The binder, an antibody Fv, covered a patch of loops and neighbouring helices on a bacterial DUF433 domain-containing protein. This surface mixed aromatic and charged side chains with stretches of exposed backbone.

Target sequence: MFQPTQYNLIQKTPGVCGGNARIRDTRIPVWTLVSFRQQGVSEQELLENYPGLNQQDLTAAWSYYAQHSAEIDQIIADDN

Starting design: VH: QVQLQQPGAELVKPGASVKLSCKASGYSFSSSYMHWVKQRPGHGLEWIGEIYPSNGGTNYNEKIQKKATLTADKSSSTAFMQLSSLTSEDSAVYYCARDTGSPYFDVWGAGTTVTVSS VL: DILLTQSPAILSVSPGERVSFSCRASQSIEKQLHWYQQRTNGSPRLLIKYADKLESGIPSRFSGSGSGTDFTLSINSVESEDIANYYCQQGKSLPLTFGSGTKLEIK

All structures and outcomes here came from computational prediction, and none was measured in an assay. Residues are numbered sequentially along each chain, not by an antibody numbering scheme.

## Step 1: heavy-chain Y33M

Heavy-chain Tyr33, in CDR-H1, hydrogen-bonded to the backbone of target Cys17 and packed against target Arg27. Replacing it with methionine was predicted to impair binding. The variant could not be placed reliably on the target. Methionine lacks both the hydroxyl and the flat ring, so either loss may have mattered.

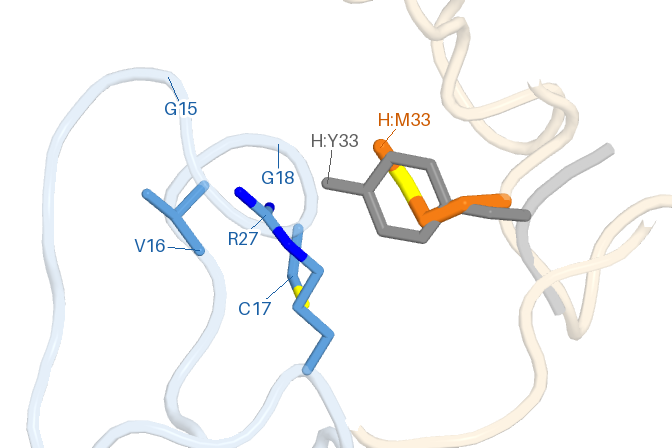
Heavy-chain Y33M beside target Cys17 and Arg27, with the old side chain in gray, the new one in orange and target residues in blue. Only one of the repeated predictions is pictured each time, with dashes for its possible hydrogen bonds; only those that persist from model to model count as bonds in the text.

## Step 2: heavy-chain G101R

Heavy-chain Gly101, in CDR-H3, made a backbone-to-backbone hydrogen bond with target Arg27. The G101R variant was expected to be a much weaker binder, and its position on the target was uncertain. Such a close backbone approach probably left little room for a long side chain, especially a positive one near Arg27.

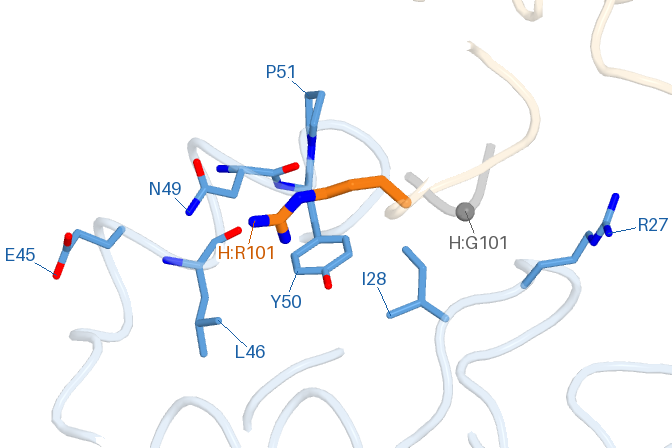
Heavy-chain G101R, laid onto the earlier design's pose, near target Arg27, Ile28 and Tyr50.

## Step 3: heavy-chain Y52R

In CDR-H2, heavy-chain Tyr52 lay against target Cys17 and Gly18 and hydrogen-bonded to target Trp31. Arginine here was predicted to impair binding, and no dependable complex emerged. A flexible, charged side chain was probably a poor substitute for a ring resting on an uncharged loop.

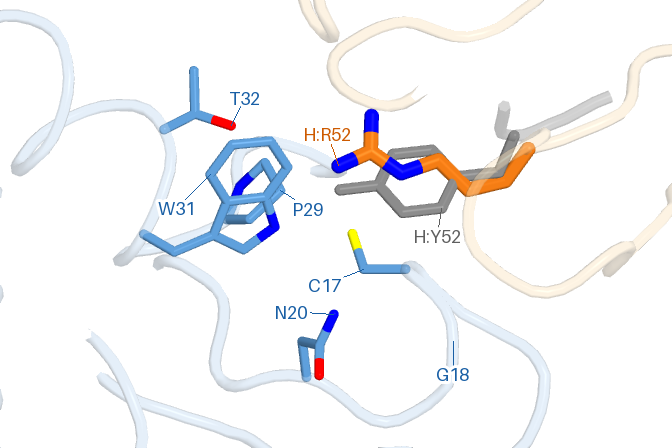
Heavy-chain Y52R with target Cys17, Gly18 and Trp31.

## Step 4: heavy-chain Y33F and T100Y

Y33F removed the hydroxyl through which heavy-chain Tyr33 reached the target Cys17 backbone. T100Y enlarged heavy-chain Thr100, a CDR-H3 residue that only grazed target Ile28 and Tyr50. Together they left predicted binding about the same and were not kept.

Phe33 still packed on Arg27, while Tyr100 met target Phe36 and Tyr50. Heavy-chain Asn55 also gained packing on target Gly18, and light-chain Lys49 a hydrogen bond to the target Glu48 backbone. The hydroxyl may have been dispensable, or these gains may have offset its loss.

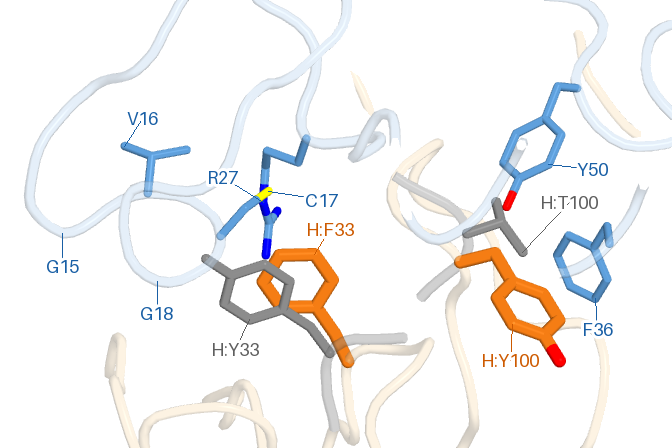
Heavy-chain Y33F and T100Y with target Cys17, Arg27, Phe36 and Tyr50.

## Step 5: heavy-chain Y33Q

Glutamine next replaced heavy-chain Tyr33, the partner of target Cys17 and Arg27. A weaker binder was expected, with no well-defined binding mode. Glutamine can form hydrogen bonds but, like methionine, has no ring. This suggested that aromatic packing on Arg27 mattered, although phenylalanine had been tried only alongside another mutation.

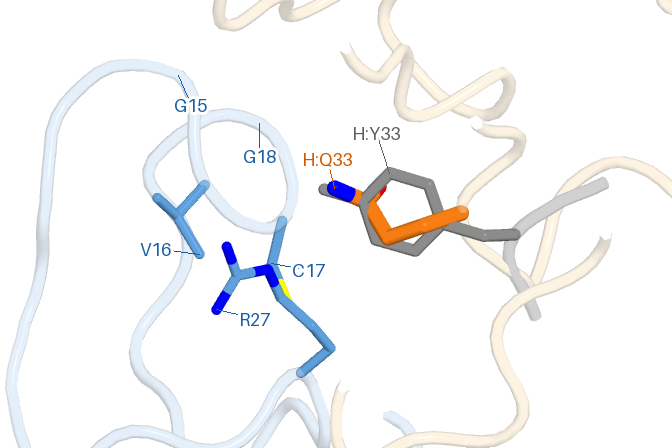
Heavy-chain Y33Q near target Cys17, Gly18 and Arg27.

## Step 6: heavy-chain D99K

Heavy-chain Asp99, in CDR-H3, made only marginal contact with target Arg27. Reversing its charge was predicted to impair binding severely, and the modelled complex became unreliable. Lysine may have repelled Arg27 or disturbed the shape of CDR-H3, effects that the sparse direct contact would not reveal.

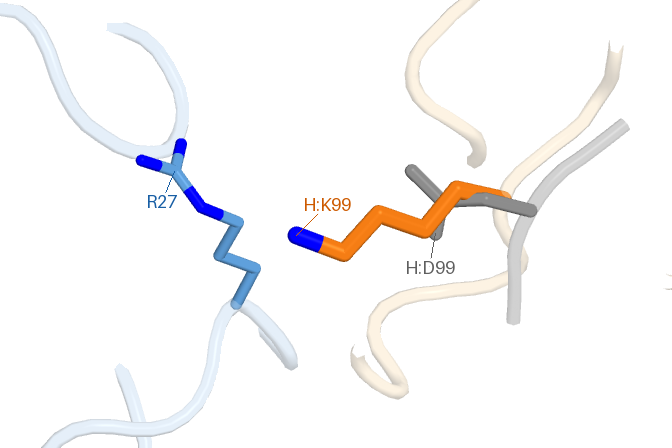
Heavy-chain D99K next to target Arg27.

## Step 7: heavy-chain Y52T

Threonine took the place of heavy-chain Tyr52, which contacted target Cys17, Gly18 and Trp31. The variant was expected to be a weaker binder and had no trustworthy placement. Threonine retained a hydroxyl, but was probably too short to reach Trp31 or cover the loop.

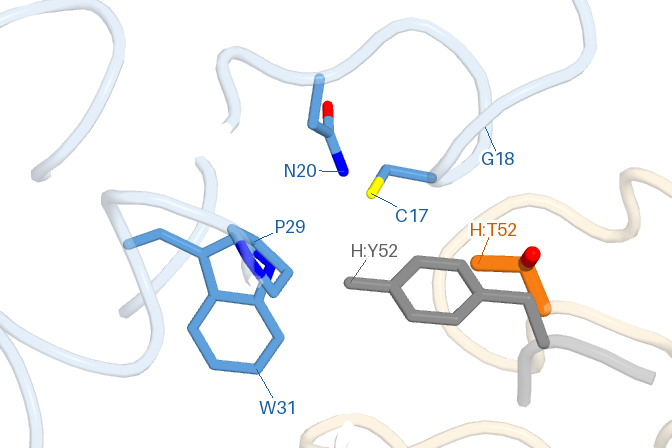
Heavy-chain Y52T with target Cys17, Gly18 and Trp31.

## Step 8: heavy-chain S30R

Heavy-chain Ser30, in CDR-H1, touched and hydrogen-bonded to target Asp79. With arginine, predicted binding was essentially unchanged, so the starting design remained the best so far. Arg30 packed on Asp79, formed a salt bridge with it and hydrogen-bonded to the target Asp78 backbone. However, heavy-chain Tyr52 lost its hydrogen bond to target Trp31, which may have cancelled the gain.

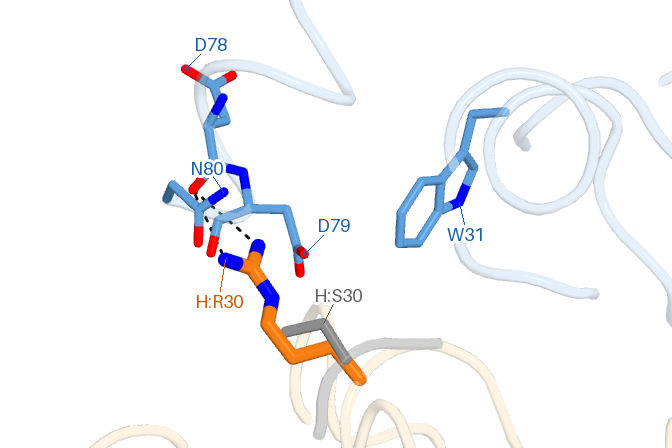
Heavy-chain S30R near target Trp31, Asp78 and Asp79.

## Step 9: heavy-chain S54H

Heavy-chain Ser54, in CDR-H2, had no persistent contact with the target. Histidine at this position was predicted to improve binding, and the variant became the best design so far.

His54 packed against the target's helical residues Trp31, Ile75 and Asp79 and hydrogen-bonded to the Ile75 backbone. Its polar ring apparently spanned a gap that serine could not, and suited a patch that was partly hydrophobic and partly acidic. This seemed to outweigh the loss of a hydrogen bond between heavy-chain Ser28 and Asp79.

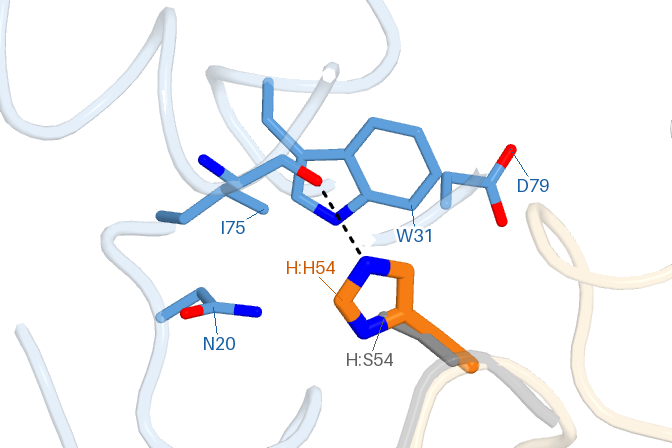
Heavy-chain S54H with target Trp31, Ile75 and Asp79.

## Step 10: light-chain Y50Q

Light-chain Tyr50, in CDR-L2, rested on target Pro51 and Gly52. Exchanging it for glutamine had little predicted effect on binding, and the mutation was not retained. Gln50 made no lasting target contact, implying that the tyrosine's packing had contributed little in this design.

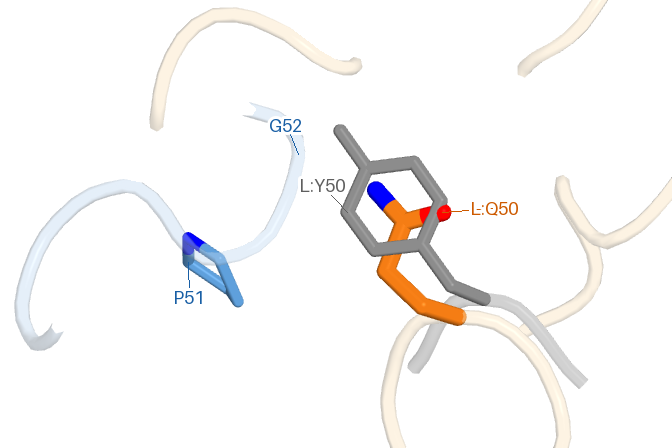
Light-chain Y50Q beside target Pro51 and Gly52.

## Step 11: heavy-chain T100M and S102E

Both mutations lay in CDR-H3, where heavy-chain Thr100 brushed target Ile28 and Tyr50 and heavy-chain Ser102 had no consistent partner. The double mutant was expected to be a much stronger binder, and both mutations were carried forward with S54H.

Met100 packed on target Tyr50. Glu102 lay against target Ile28, Tyr50 and Pro51 and hydrogen-bonded to the Gly52 backbone, while heavy-chain Tyr104 gained contact with Pro51. The longer side chains probably filled space around Tyr50, with the glutamate carboxylate suited to accepting a backbone hydrogen bond. Neither mutation was tried alone, so the credit belonged to the pair.

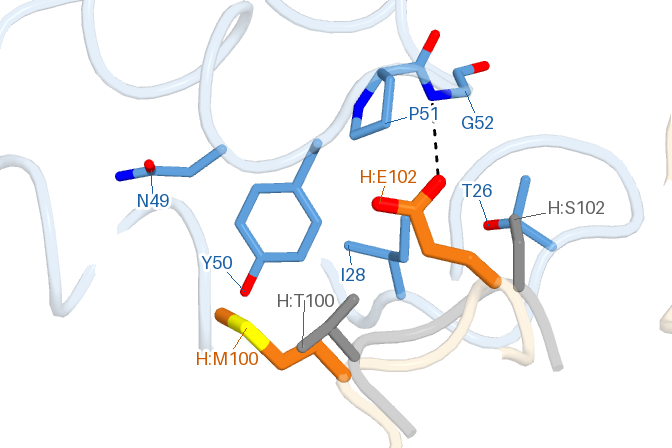
Heavy-chain T100M and S102E with target Ile28, Tyr50, Pro51 and Gly52.

## Step 12: heavy-chain E50A

Heavy-chain Glu50, in CDR-H2, formed a salt bridge with target Arg27. Truncation to alanine was predicted to impair binding greatly, and the variant found no convincing orientation on the target. Arg27 was probably left among binder side chains without its main countercharge.

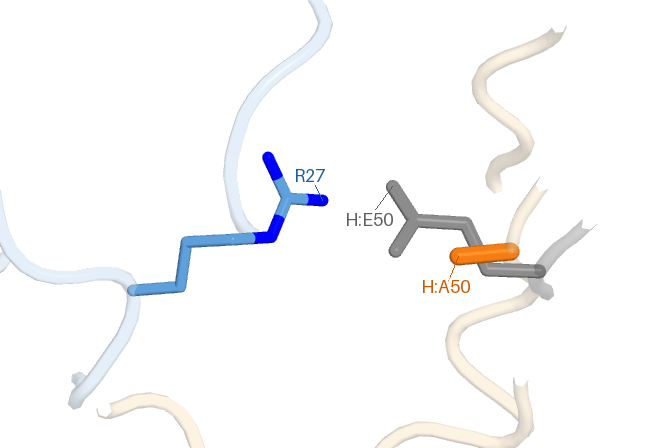
Heavy-chain E50A opposite target Arg27.

## Step 13: heavy-chain Y52R and light-chain K53R

Y52R again removed the heavy-chain ring contacting target Cys17, Gly18 and Trp31. K53R altered light-chain Lys53, in CDR-L2, which by then scarcely reached target Pro51. A far weaker binder was expected, and the interface could not be modelled with confidence. Y52R was the likelier cause, having been unfavorable alone in step 3, though a contribution from K53R could not be excluded.

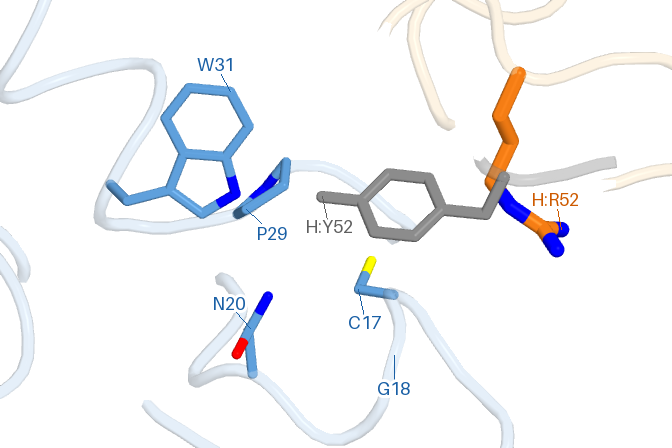
Heavy-chain Y52R near target Cys17, Gly18 and Trp31.

## Step 14: heavy-chain S31V

Heavy-chain Ser31, in CDR-H1, packed against target Trp31. Valine was predicted to improve binding, and S31V joined the best design so far.

Val31 packed instead on target Thr32 and Phe36, a helical surface that plausibly suited its methyl groups better than a hydroxyl. Heavy-chain His54 exchanged its hydrogen bond to the target Ile75 backbone for one to Asp79, and heavy-chain framework residue Lys74 gained a salt bridge with Asp79. Part of the benefit may therefore have been indirect.

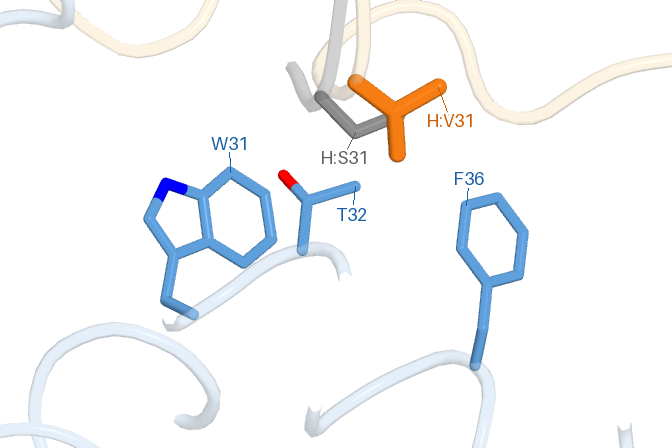
Heavy-chain S31V with target Trp31, Thr32 and Phe36.

## Step 15: heavy-chain Y52I and light-chain L94V

Y52I placed a branched aliphatic residue where heavy-chain Tyr52 met target Cys17, Gly18 and Trp31. L94V shortened light-chain Leu94, in CDR-L3, which lightly touched target Arg27. The pair was predicted to impair binding substantially.

Ile52 kept only a faint contact with Gly18, while Val94 still grazed Arg27. The hydrogen bond from heavy-chain Tyr33 moved from the Cys17 backbone to that of Arg27, and heavy-chain Lys74 gained one to the target Asp79 backbone. Loss of Tyr52 was the probable cause, consistent with its other replacements, although the two mutations were not separated.

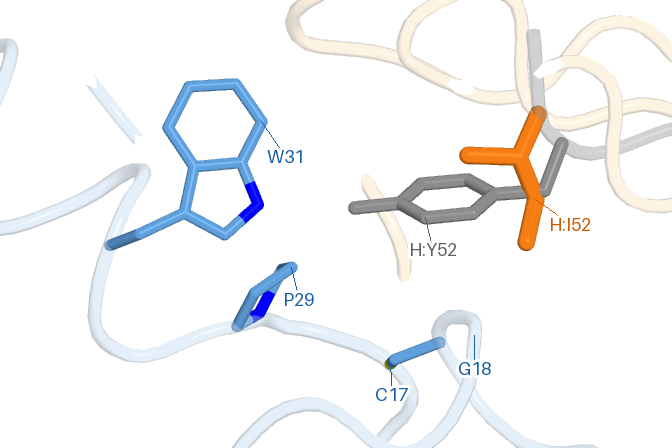
Heavy-chain Y52I beside target Cys17, Gly18 and Trp31.

## Step 16: light-chain Q32K

Light-chain Gln32, in CDR-L1, did not stably engage the target. The lysine variant was expected to bind about as well as the best design so far and was not adopted. Lys32 formed a salt bridge with target Asp25, but ion pairs at an interface's edge often barely repay the cost of displacing water.

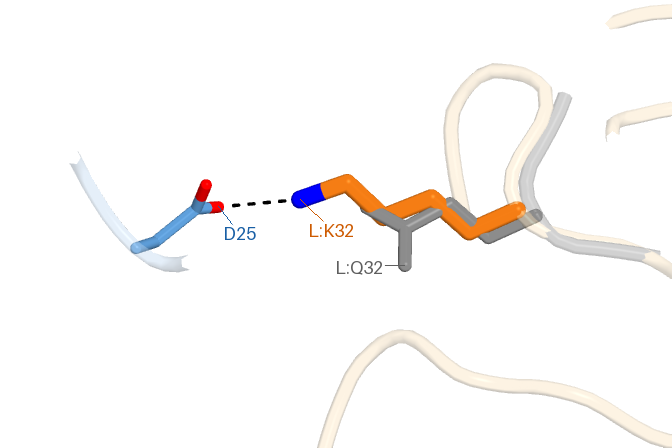
Light-chain Q32K with target Asp25.

## Step 17: light-chain K53L

Leucine replaced light-chain Lys53, which only skimmed target Pro51. Predicted binding stayed much the same, and the mutation was not kept. Leu53 touched Pro51 just as lightly, so its added hydrophobicity apparently found little surface to bury.

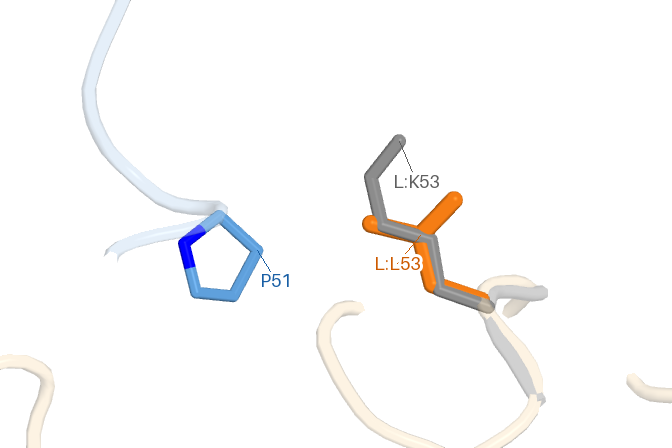
Light-chain K53L near target Pro51.

## The final design and the target's preferences

The best design overall, from step 14, carried heavy-chain S31V, S54H, T100M and S102E with an unchanged light chain. Its interface was modelled confidently, and it was expected to be a much stronger binder than the starting design.

Final design: VH: QVQLQQPGAELVKPGASVKLSCKASGYSFSVSYMHWVKQRPGHGLEWIGEIYPHNGGTNYNEKIQKKATLTADKSSSTAFMQLSSLTSEDSAVYYCARDMGEPYFDVWGAGTTVTVSS VL: DILLTQSPAILSVSPGERVSFSCRASQSIEKQLHWYQQRTNGSPRLLIKYADKLESGIPSRFSGSGSGTDFTLSINSVESEDIANYYCQQGKSLPLTFGSGTKLEIK

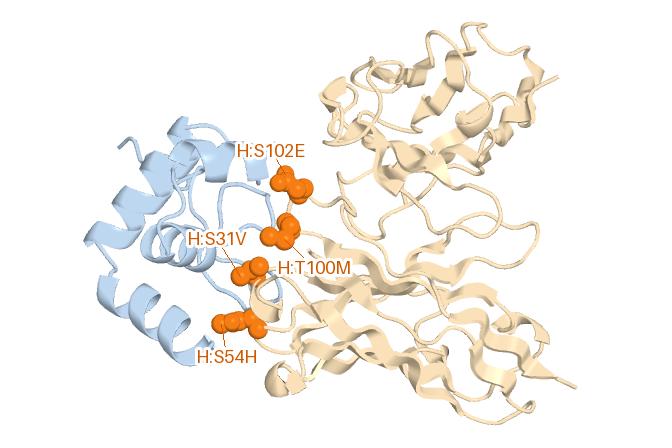
The whole final complex, with the target in pale blue, the binder in pale orange and side chains that differ from the start as orange spheres.

The predictions favored a heavy-chain core built around target Arg27: acidic Glu50 for the salt bridge, Asp99 nearby, an aromatic ring at position 33 and glycine at 101 for the close backbone contact. Heavy-chain Tyr52, against target Cys17, Gly18 and Trp31, was preferred to every replacement tried.

Around this core, predicted gains came from replacing small polar heavy-chain residues with ones that packed more fully. These were histidine at 54 against target Trp31 and Asp79, valine at 31 against Thr32 and Phe36, and methionine at 100 together with glutamate at 102 around Tyr50 to Gly52.

The predictions disfavored removing the rings at heavy-chain 33 or 52, neutralizing Glu50, and placing positive side chains at 99 or 101. Salt bridges added through heavy-chain 30 or light-chain 32 brought no clear benefit, and single mutations at light-chain 50 and 53 made little difference.